# Substitutions in a nanobody against tRNA pseudouridine synthase B

An aspartate on a helix of tRNA pseudouridine synthase B, from Bacteroidota, makes an unusual landmark: although charged, it has aromatic rings from the starting nanobody resting against it. The site extends from this helix across a strand and onto neighbouring loops. Every structure and change in binding described here is a computed prediction, not a measurement.

Target sequence: MQESVIEYFRAGRILAIDKPLKWTSFDVVNKCRWMLCKTLGIKKLKVGHAGTLDPLASGVVVLCIGKSTKDIEKIQLQKKVYRATIKFGETTPSFDLESEVDNTYPWEHISRKSIEDVLPRFIGSIKQIPPIFSACKIEGKRAYELARKGKEVELEPKQIEIYDISVLGFNPPYLSLEISCGKGTYIRSLARDLGTALDSGAHLTELARLSVGEYTLDNAIKIEEFSNYIENTIKNIQQ

Starting nanobody (VHH): EVQLVESGGGLVQAGGSLRLSCVASGIISRYNIMAWYRQPPGNERDWVATILGSITNYADSVKGRFTVSRDNAKNTLYLQMNSLEPEDTATYYCWDYFRNIWGQGTLVTVSS

Modelled complex:
């Protein structure tokens, strides 16, 4: 492999990857690093991501390659846009579908108007308590150990920025939202808190990260197409 | 509509104890999240403790010395402060998470 091709990646690249459902952000990094190293014929390459995305979320993971791993913190500060579906009338411990329903609540009183009346409370500079629990279906013993460690529950409210929330649709008991927010925002916590604000309970059923700053789904590379990206990049460098 | 009023502050010698109260003018649900913050003179408000039902969480600087509790029948949140140090001098505020409302504060001064 030409040294110029290897140096192109080592000098630094920033790519939007379209993370599939049920992958971790770490799985994305590992897969892309392996494919790069194999194709380039090298043993080592720095690869990291600039913001975790939950396994049950899809969408943009920003991949930093080579010297661009120094930019991870700067990218983590950029505005994110999410599309979310929230189900009213029940909760799960994780406030998504990683765990089973633990409680049910009345929800038939919830209307488009009642949702729109409470949404402004969540816009702006607000304090948000992170999700209390996270269920992980890796291995039974490991999931059990994480649950036991979760007894030291993080309840310190964190300052976050939510720039806007738009209602995409309400098909009761399901609410679809587009959310524009800053670093450290948990959409699972928003679902929890919105359920509470409407005298009910709620959890996520769907979450997609549509963008991180300039990096959008439209510009994102699917995992199954990453090999072609590498090959086309090599061709362009070699002319 | 709901108002929070803190009380129990005052001057205390280092090593002493105080119990702060925060009385709500309305019903505090057992699922509500309540917190104590403090603002040292000339500084920003710092998180002290949070309570959600029976679950409590504390800033490292107060762990083992402070205890947050609540009496839902009296709509009252408490902060028991033991082994007070001069660094604990601040105005103490209670905060209702879901309503995003604050009390007016109660001053605690710890003399050396």
């Amino acid at each position: 492999m030409q040294e110029s091709v290897i140096e192109y990646f080592r000098a630094g690249r920033i790519l939007a990857i379209d993370k599939p459902l049920k992958w971790t952000s770490f799985d994305v990094v590992n897969k892309c690093r392996w494919m790069l190293c194999k194709t380039l014929g090298i043993k080592k390459l720095k690869v990291g991501h600039a913001g975790t995305l939950d396994p049950l979320a899809s969408g943009v993971v920003v991949l930093c390659i080579g010297k661009s791993t120094k930019d991870i913190e700067k990218i983590q500060l950029q505005k994110k846009v999410y599309r979310a579906t929230i189900k009213f009338g029940e909760t799960t411990p994780s406030f998504d579908l990683e765990s089973e329903v633990d409680n049910t609540y009345p929800w038939e009183h919830i209307s488009r108007k009642s949702i729109e009346d409470v949404l402004p409370r969540f816009i702006g500079s607000i304090k948000q308590i992170p999700p209390i629990f996270s269920a992980c279906k890796i291995e039974g013993k490991r999931a059990y150990e994480l649950a036991r460690k979760g007894k030291e529950v993080e309840l310190e409210p964190k300052q976050i920025e939510i720039y806007d929330i738009s209602v995409l649709g309400f098909n009761p008991p399901y609410l679809s939202l587009e959310i524009s927010c800053g670093k450290g925002t948990y959409i699972r916590s928003l679902a929890r808190d919105l359920g509470t604000a409407l005298d009910s309970g709620a959890h996520l059923t769907e979450l997609a990260r549509l963008s991180v700053g300039e990096y959008t789904l439209d510009n994102a590379i699917k995992i199954e197409e990453f090999s072609n990206y590498i090959e086309n990049t090599i061709k362009n460098i070699q002319q | 509509e709901v108002q929070l009023v803190e009380s129990g502050g005052g001057l205390v010698q280092a090593g002493g104890s105080l119990r702060l109260s925060c009385v709500a003018s309305g019903i505090i649900s057992r699922y509500n999240i309540m917190a104590w913050y403090r603002q040292p003179p000339g500084n920003e408000r710092d998180w002290v403790a949070t309570i959600l039902g029976s679950i409590t969480n504390y800033a490292d600087s107060v762990k083992g010395r402070f205890t947050v509790s609540r009496d839902n029948a009296k709509n009252t949140l408490y902060l028991q402060m033991n082994s007070l140090e001069p660094e604990d001098t601040a105005t103490y505020y209670c905060w209702d998470y879901f309503r995003n409302i604050w009390g007016q504060g109660t001053l605690v001064t710890v003399s050396s």

Numbering runs sequentially along each chain and follows no antibody scheme. At the start, the nanobody's CDR3 reaches target K127 to I129 and the helix carrying that aspartate, D193. Its CDR2 lies along the target loop containing V153 and L155, and framework residue W47 covers target E156 and P157. Each mutant is compared with the baseline, the best design up to that point, and every substitution is in the nanobody.

## F98→L

F98, in CDR3, rests against target D193 and T196. F98→L is predicted to weaken binding to the target.

The mutant has no reliable placement, so its contacts cannot be read. Both side chains are hydrophobic, which suggests that shape matters against this helix. The starting design remains the baseline.

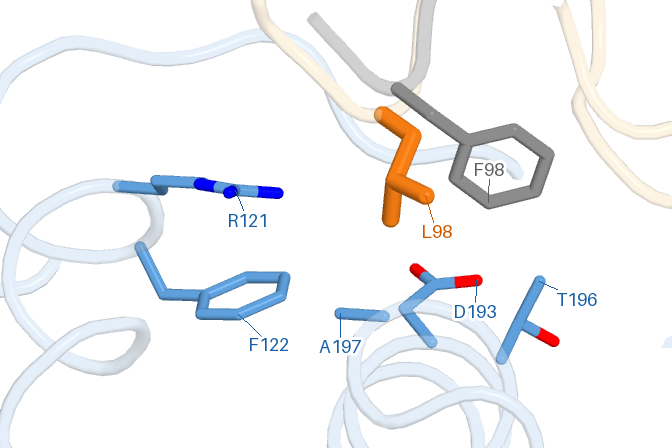
F98→L near target D193, T196 and A197, with the old side chain in gray, the new one in orange and target residues in blue. These views use one predicted model apiece and draw its polar contacts as dashes; the text counts only contacts that most of the models share.

## I55→F

I55, in CDR2, touches target V153 and L155. Incorporating I55→F is expected to boost affinity.

The ring keeps the contact with target V153 and exchanges L155 for A143. A flat, longer side chain plausibly fits this nonpolar patch better. F55 joins the baseline.

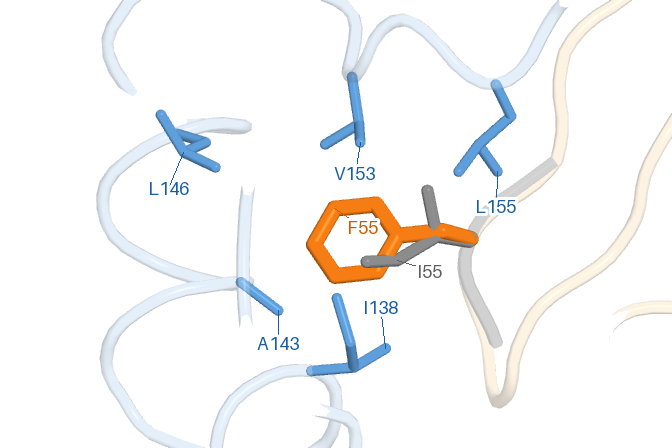
I55→F near target A143, V153 and L155, with the old binder laid onto the new pose.

## G53→I

G53, in CDR2, has no consistent contact with the target. As a variant of the baseline, G53→I is predicted to be a much weaker binder.

No trustworthy complex emerges. Glycine allows tight turns and takes up little room, so a branched side chain may distort or crowd the loop. The substitution is dropped.

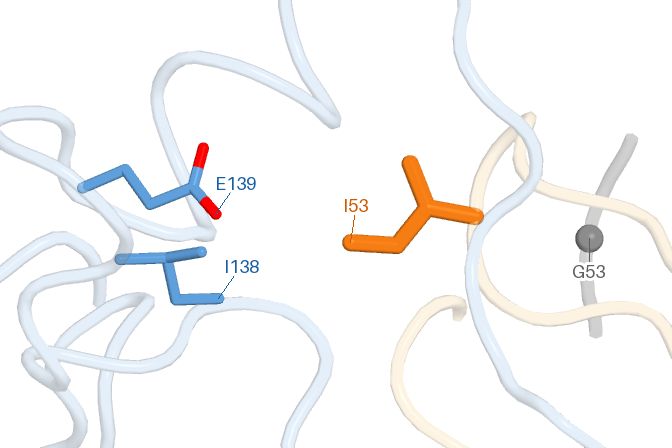
G53→I beside target I138 and E139.

## G53→R

Here the same glycine, with no regular target partner, becomes long and positively charged. Relative to the baseline, G53→R is computed to be detrimental to binding.

R53 does reach target A135, so gaining a contact is no guarantee of improvement. The cost of replacing glycine probably outweighs it, and G53 stays.

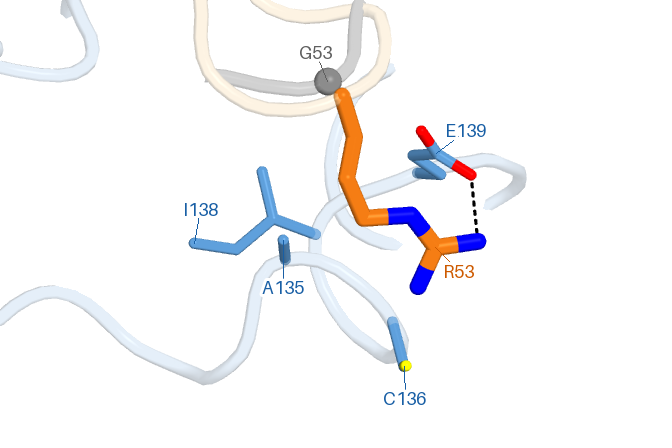
G53→R beside target A135, C136, I138 and E139.

## F55→L

The baseline's F55 lies against target A143 and V153. F55→L sharply weakens predicted binding.

The mutant cannot be placed with confidence. Leucine lacks the ring's flat face and branches differently from the original isoleucine, so the patch seems to ask for more than hydrophobicity. F55 is retained.

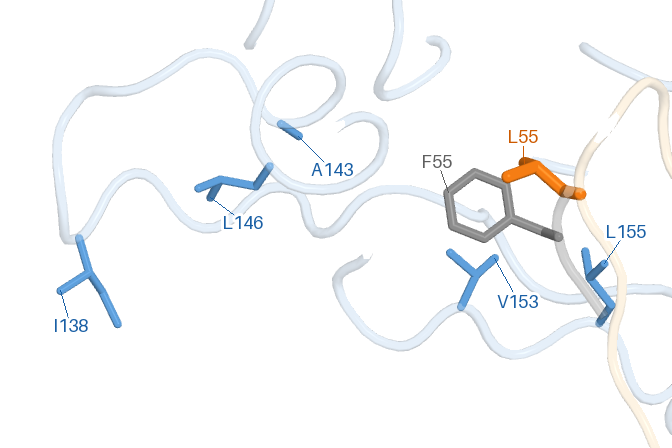
F55→L among target A143, L146, V153 and L155.

## G53→Y

This mutant puts an aromatic ring at G53, which makes no lasting target contact. Incorporating G53→Y is expected to reduce affinity greatly.

Its bound arrangement is uncertain. Aliphatic, charged and aromatic replacements all lose here, which points to a need for glycine's small size or backbone freedom. The baseline is unchanged.

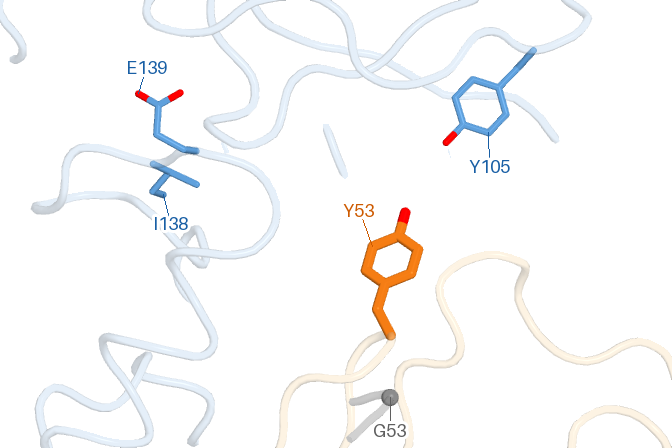
G53→Y with target Y105, I138 and E139.

## I33→V and Y97→W

I33, in CDR1, touches target I129. Y97, in CDR3, nestles against target Q128, I129 and D193, and hydrogen-bonds to R192, D193 and the backbone of I129. The mutant carrying I33→V and Y97→W is modelled as a far weaker binder than the baseline.

There is no dependable structure to inspect. Tryptophan adds bulk and lacks tyrosine's hydroxyl, while valine shortens a packing side chain. Either could be responsible, and neither is kept.

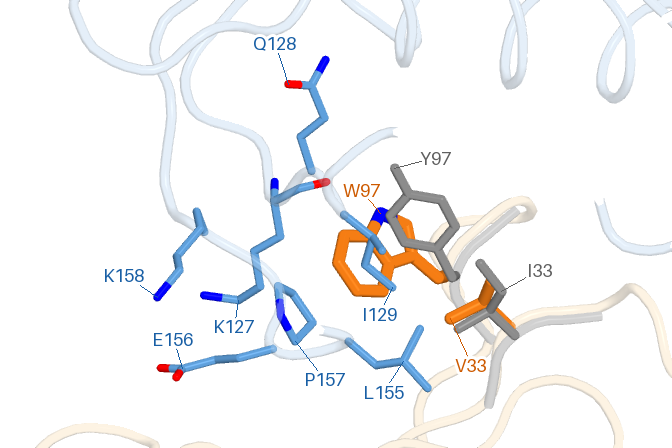
Y97→W and I33→V near target K127, Q128 and I129, with the mutant laid onto the earlier design's pose.

## Y31→W and F55→W

Y31, in CDR1, has no stable target partner in the baseline, whereas F55 meets target A143 and V153. Together, Y31→W and F55→W are predicted to be highly detrimental to binding.

The nanobody finds no convincing position on the target. Tryptophan may be too large for the space that phenylalanine fills, but the change at position 31 could also contribute. Both are discarded.

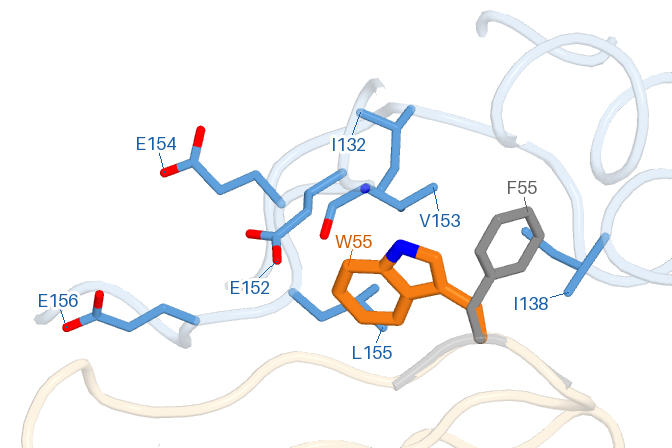
F55→W near target I132, V153 and L155, with the mutant overlaid on the earlier design's pose.

## G53→S and S54→K

Neither G53 nor its CDR2 neighbour S54 steadily touches the target. Combining G53→S with S54→K greatly weakens modelled binding.

The new contacts are unresolved, and the old ones offer no explanation. The result fits a preference for glycine at position 53, although the added lysine prevents us from blaming serine alone. The baseline stands.

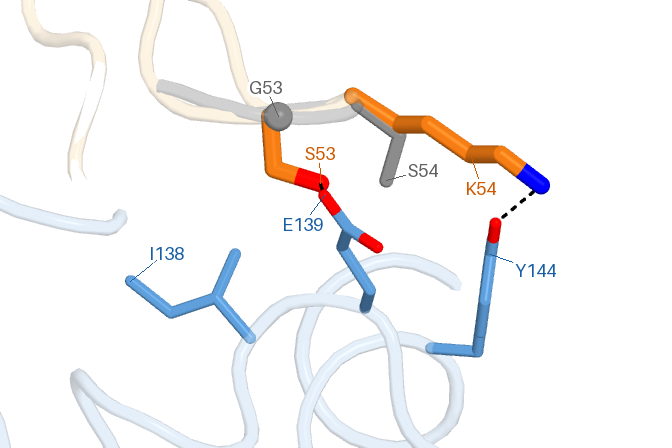
S54→K and G53→S near target I138, E139 and Y144.

## W95→S and F98→H

In CDR3, W95 spans target K127 and P157, and F98 leans on target D193 and T196. Incorporating W95→S and F98→H is expected to cut affinity severely.

No reliable complex is obtained. Serine removes a broad packing surface, and histidine makes position 98 smaller and more polar. Lost packing is a plausible cause at either position, and neither substitution goes forward.

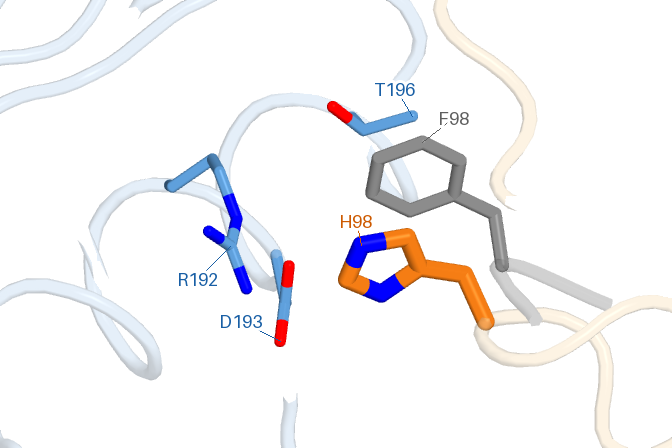
F98→H beside target R192, D193 and T196, with the mutant laid onto the earlier design's pose.

## T50→Y

T50, in CDR2, both touches target L155 and hydrogen-bonds to its backbone. As a variant of the baseline, T50→Y is computed to be a much weaker binder.

Its placement is too uncertain to interpret. Tyrosine also has a hydroxyl, but holds it much farther from the main chain, so it probably misses the hydrogen bond and crowds the target loop. T50 stays.

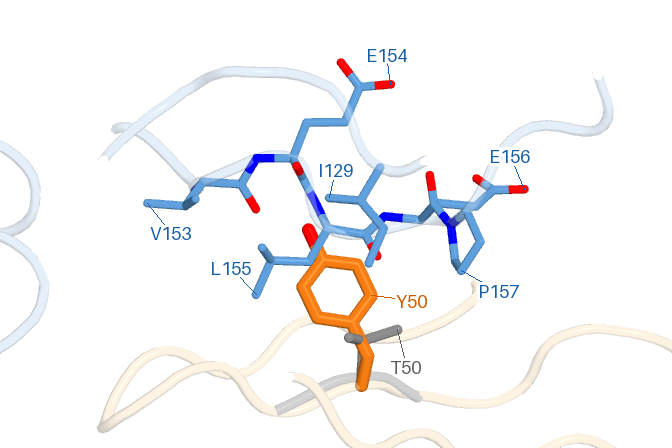
T50→Y near target V153 to P157, with the mutant overlaid on the earlier design's pose.

## Y97→R

Y97 links the target's Q128 and I129 to R192 and D193 on its helix. Relative to the baseline, Y97→R is predicted to be strongly detrimental to binding.

No credible binding geometry results. Arginine could in principle pair with target D193, but target R192 may repel it, and a flexible chain is unlikely to reproduce the ring's packing. Y97 is retained.

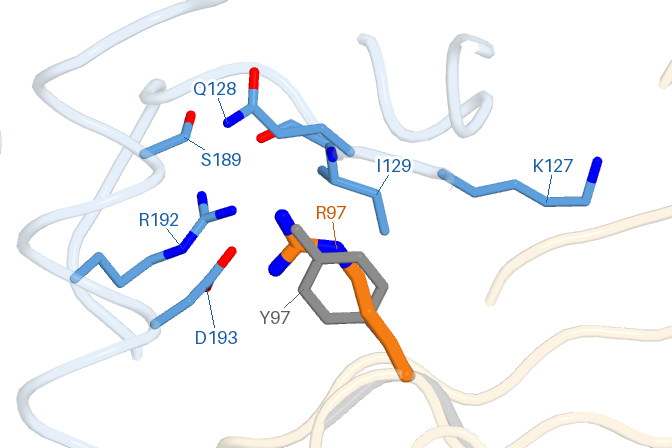
Y97→R near target I129, R192 and D193, with the mutant laid onto the earlier design's pose.

## Y97→N

This mutant places a small amide where Y97 packs against and hydrogen-bonds with target I129 and D193. Y97→N greatly weakens predicted binding.

Again the complex is poorly defined. Asparagine can form hydrogen bonds but is probably too short to bridge these partners. Together with the arginine and tryptophan mutants, this suggests that tyrosine's combination of reach, ring and hydroxyl suits the site. The baseline keeps it.

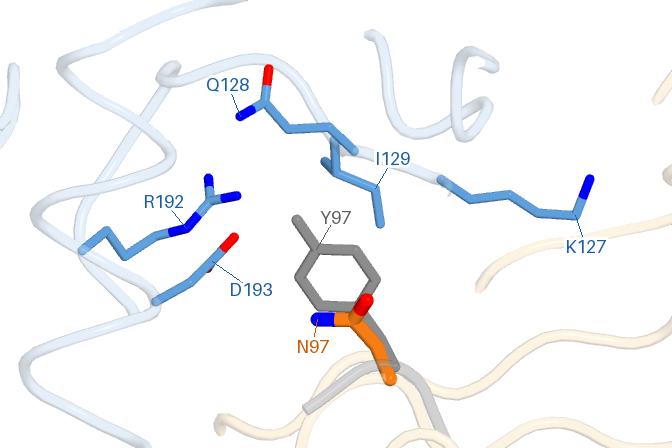
Y97→N near target Q128, I129, R192 and D193, with the mutant overlaid on the earlier design's pose.

## N32→D and N57→S

N32, in CDR1, has no persistent target contact. N57, in CDR2, touches target L155 and hydrogen-bonds to the backbone of V153 and L155. Incorporating N32→D and N57→S is expected to boost affinity.

D32 likewise has no steady partner, and S57 still touches target L155 but shows no backbone hydrogen bonds in this model. These contacts do not explain the gain, and neither substitution can be credited alone. Both enter the baseline.

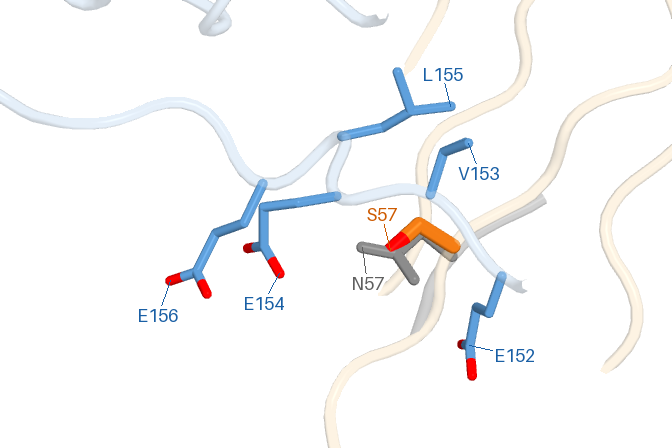
N57→S alongside target E152 to E156.

## F98→I

F98 still sits against target D193 and T196. As a variant of the baseline, F98→I is predicted to be a stronger binder.

I98 keeps those partners and adds target A197, while nanobody F55 gains a contact with target F133. Leucine is the same size yet fared worse than phenylalanine, albeit in the starting design, so branching close to the backbone may be what fits this helix. I98 is carried forward.

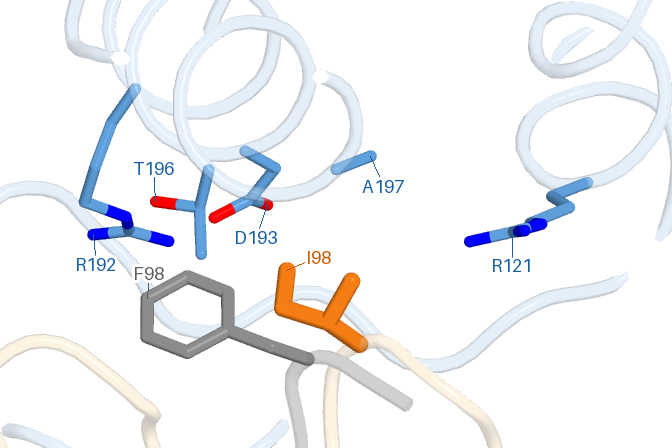
F98→I beside target R192, D193, T196 and A197.

## The design with N32→D, I55→F, N57→S and F98→I

This combination is the best overall. It is predicted to bind far better than the starting nanobody, and its interface is modelled with confidence.

Final sequence: EVQLVESGGGLVQAGGSLRLSCVASGIISRYDIMAWYRQPPGNERDWVATILGSFTSYADSVKGRFTVSRDNAKNTLYLQMNSLEPEDTATYYCWDYIRNIWGQGTLVTVSS

In this complex, S57 does hydrogen-bond to the backbone of target V153 and L155, and F55 lies against target I132, F133 and V153. Unchanged nanobody residues also find partners: Y31 hydrogen-bonds to target N103 and touches Y105, and L52 meets target I132.

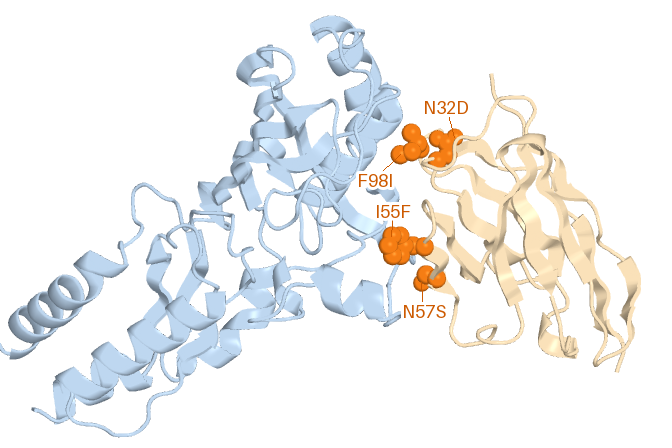
The whole final complex, with the target in pale blue, the nanobody in pale orange and the side chains that differ from the start as orange spheres.

## What this target wants from a binder

Around the target helix, the predictions favor tyrosine at nanobody position 97, bridging target D193 and the I129 backbone, with isoleucine at 98 against target T196 and A197. Along the target's L155 loop, they favor compact polar side chains at nanobody positions 50 and 57 that can hydrogen-bond to backbone, and phenylalanine at 55 for the adjacent nonpolar patch. Serine at 57 is supported only in company with aspartate at 32. Nanobody I33, W47 and W95 supply further packing, though none is tested alone.

The predictions argue against replacing nanobody G53 or Y97, putting a large ring at 50, or using leucine at 55 or 98. On this surface, side chains of similar chemistry are not interchangeable, and shape appears to count as much as hydrophobicity.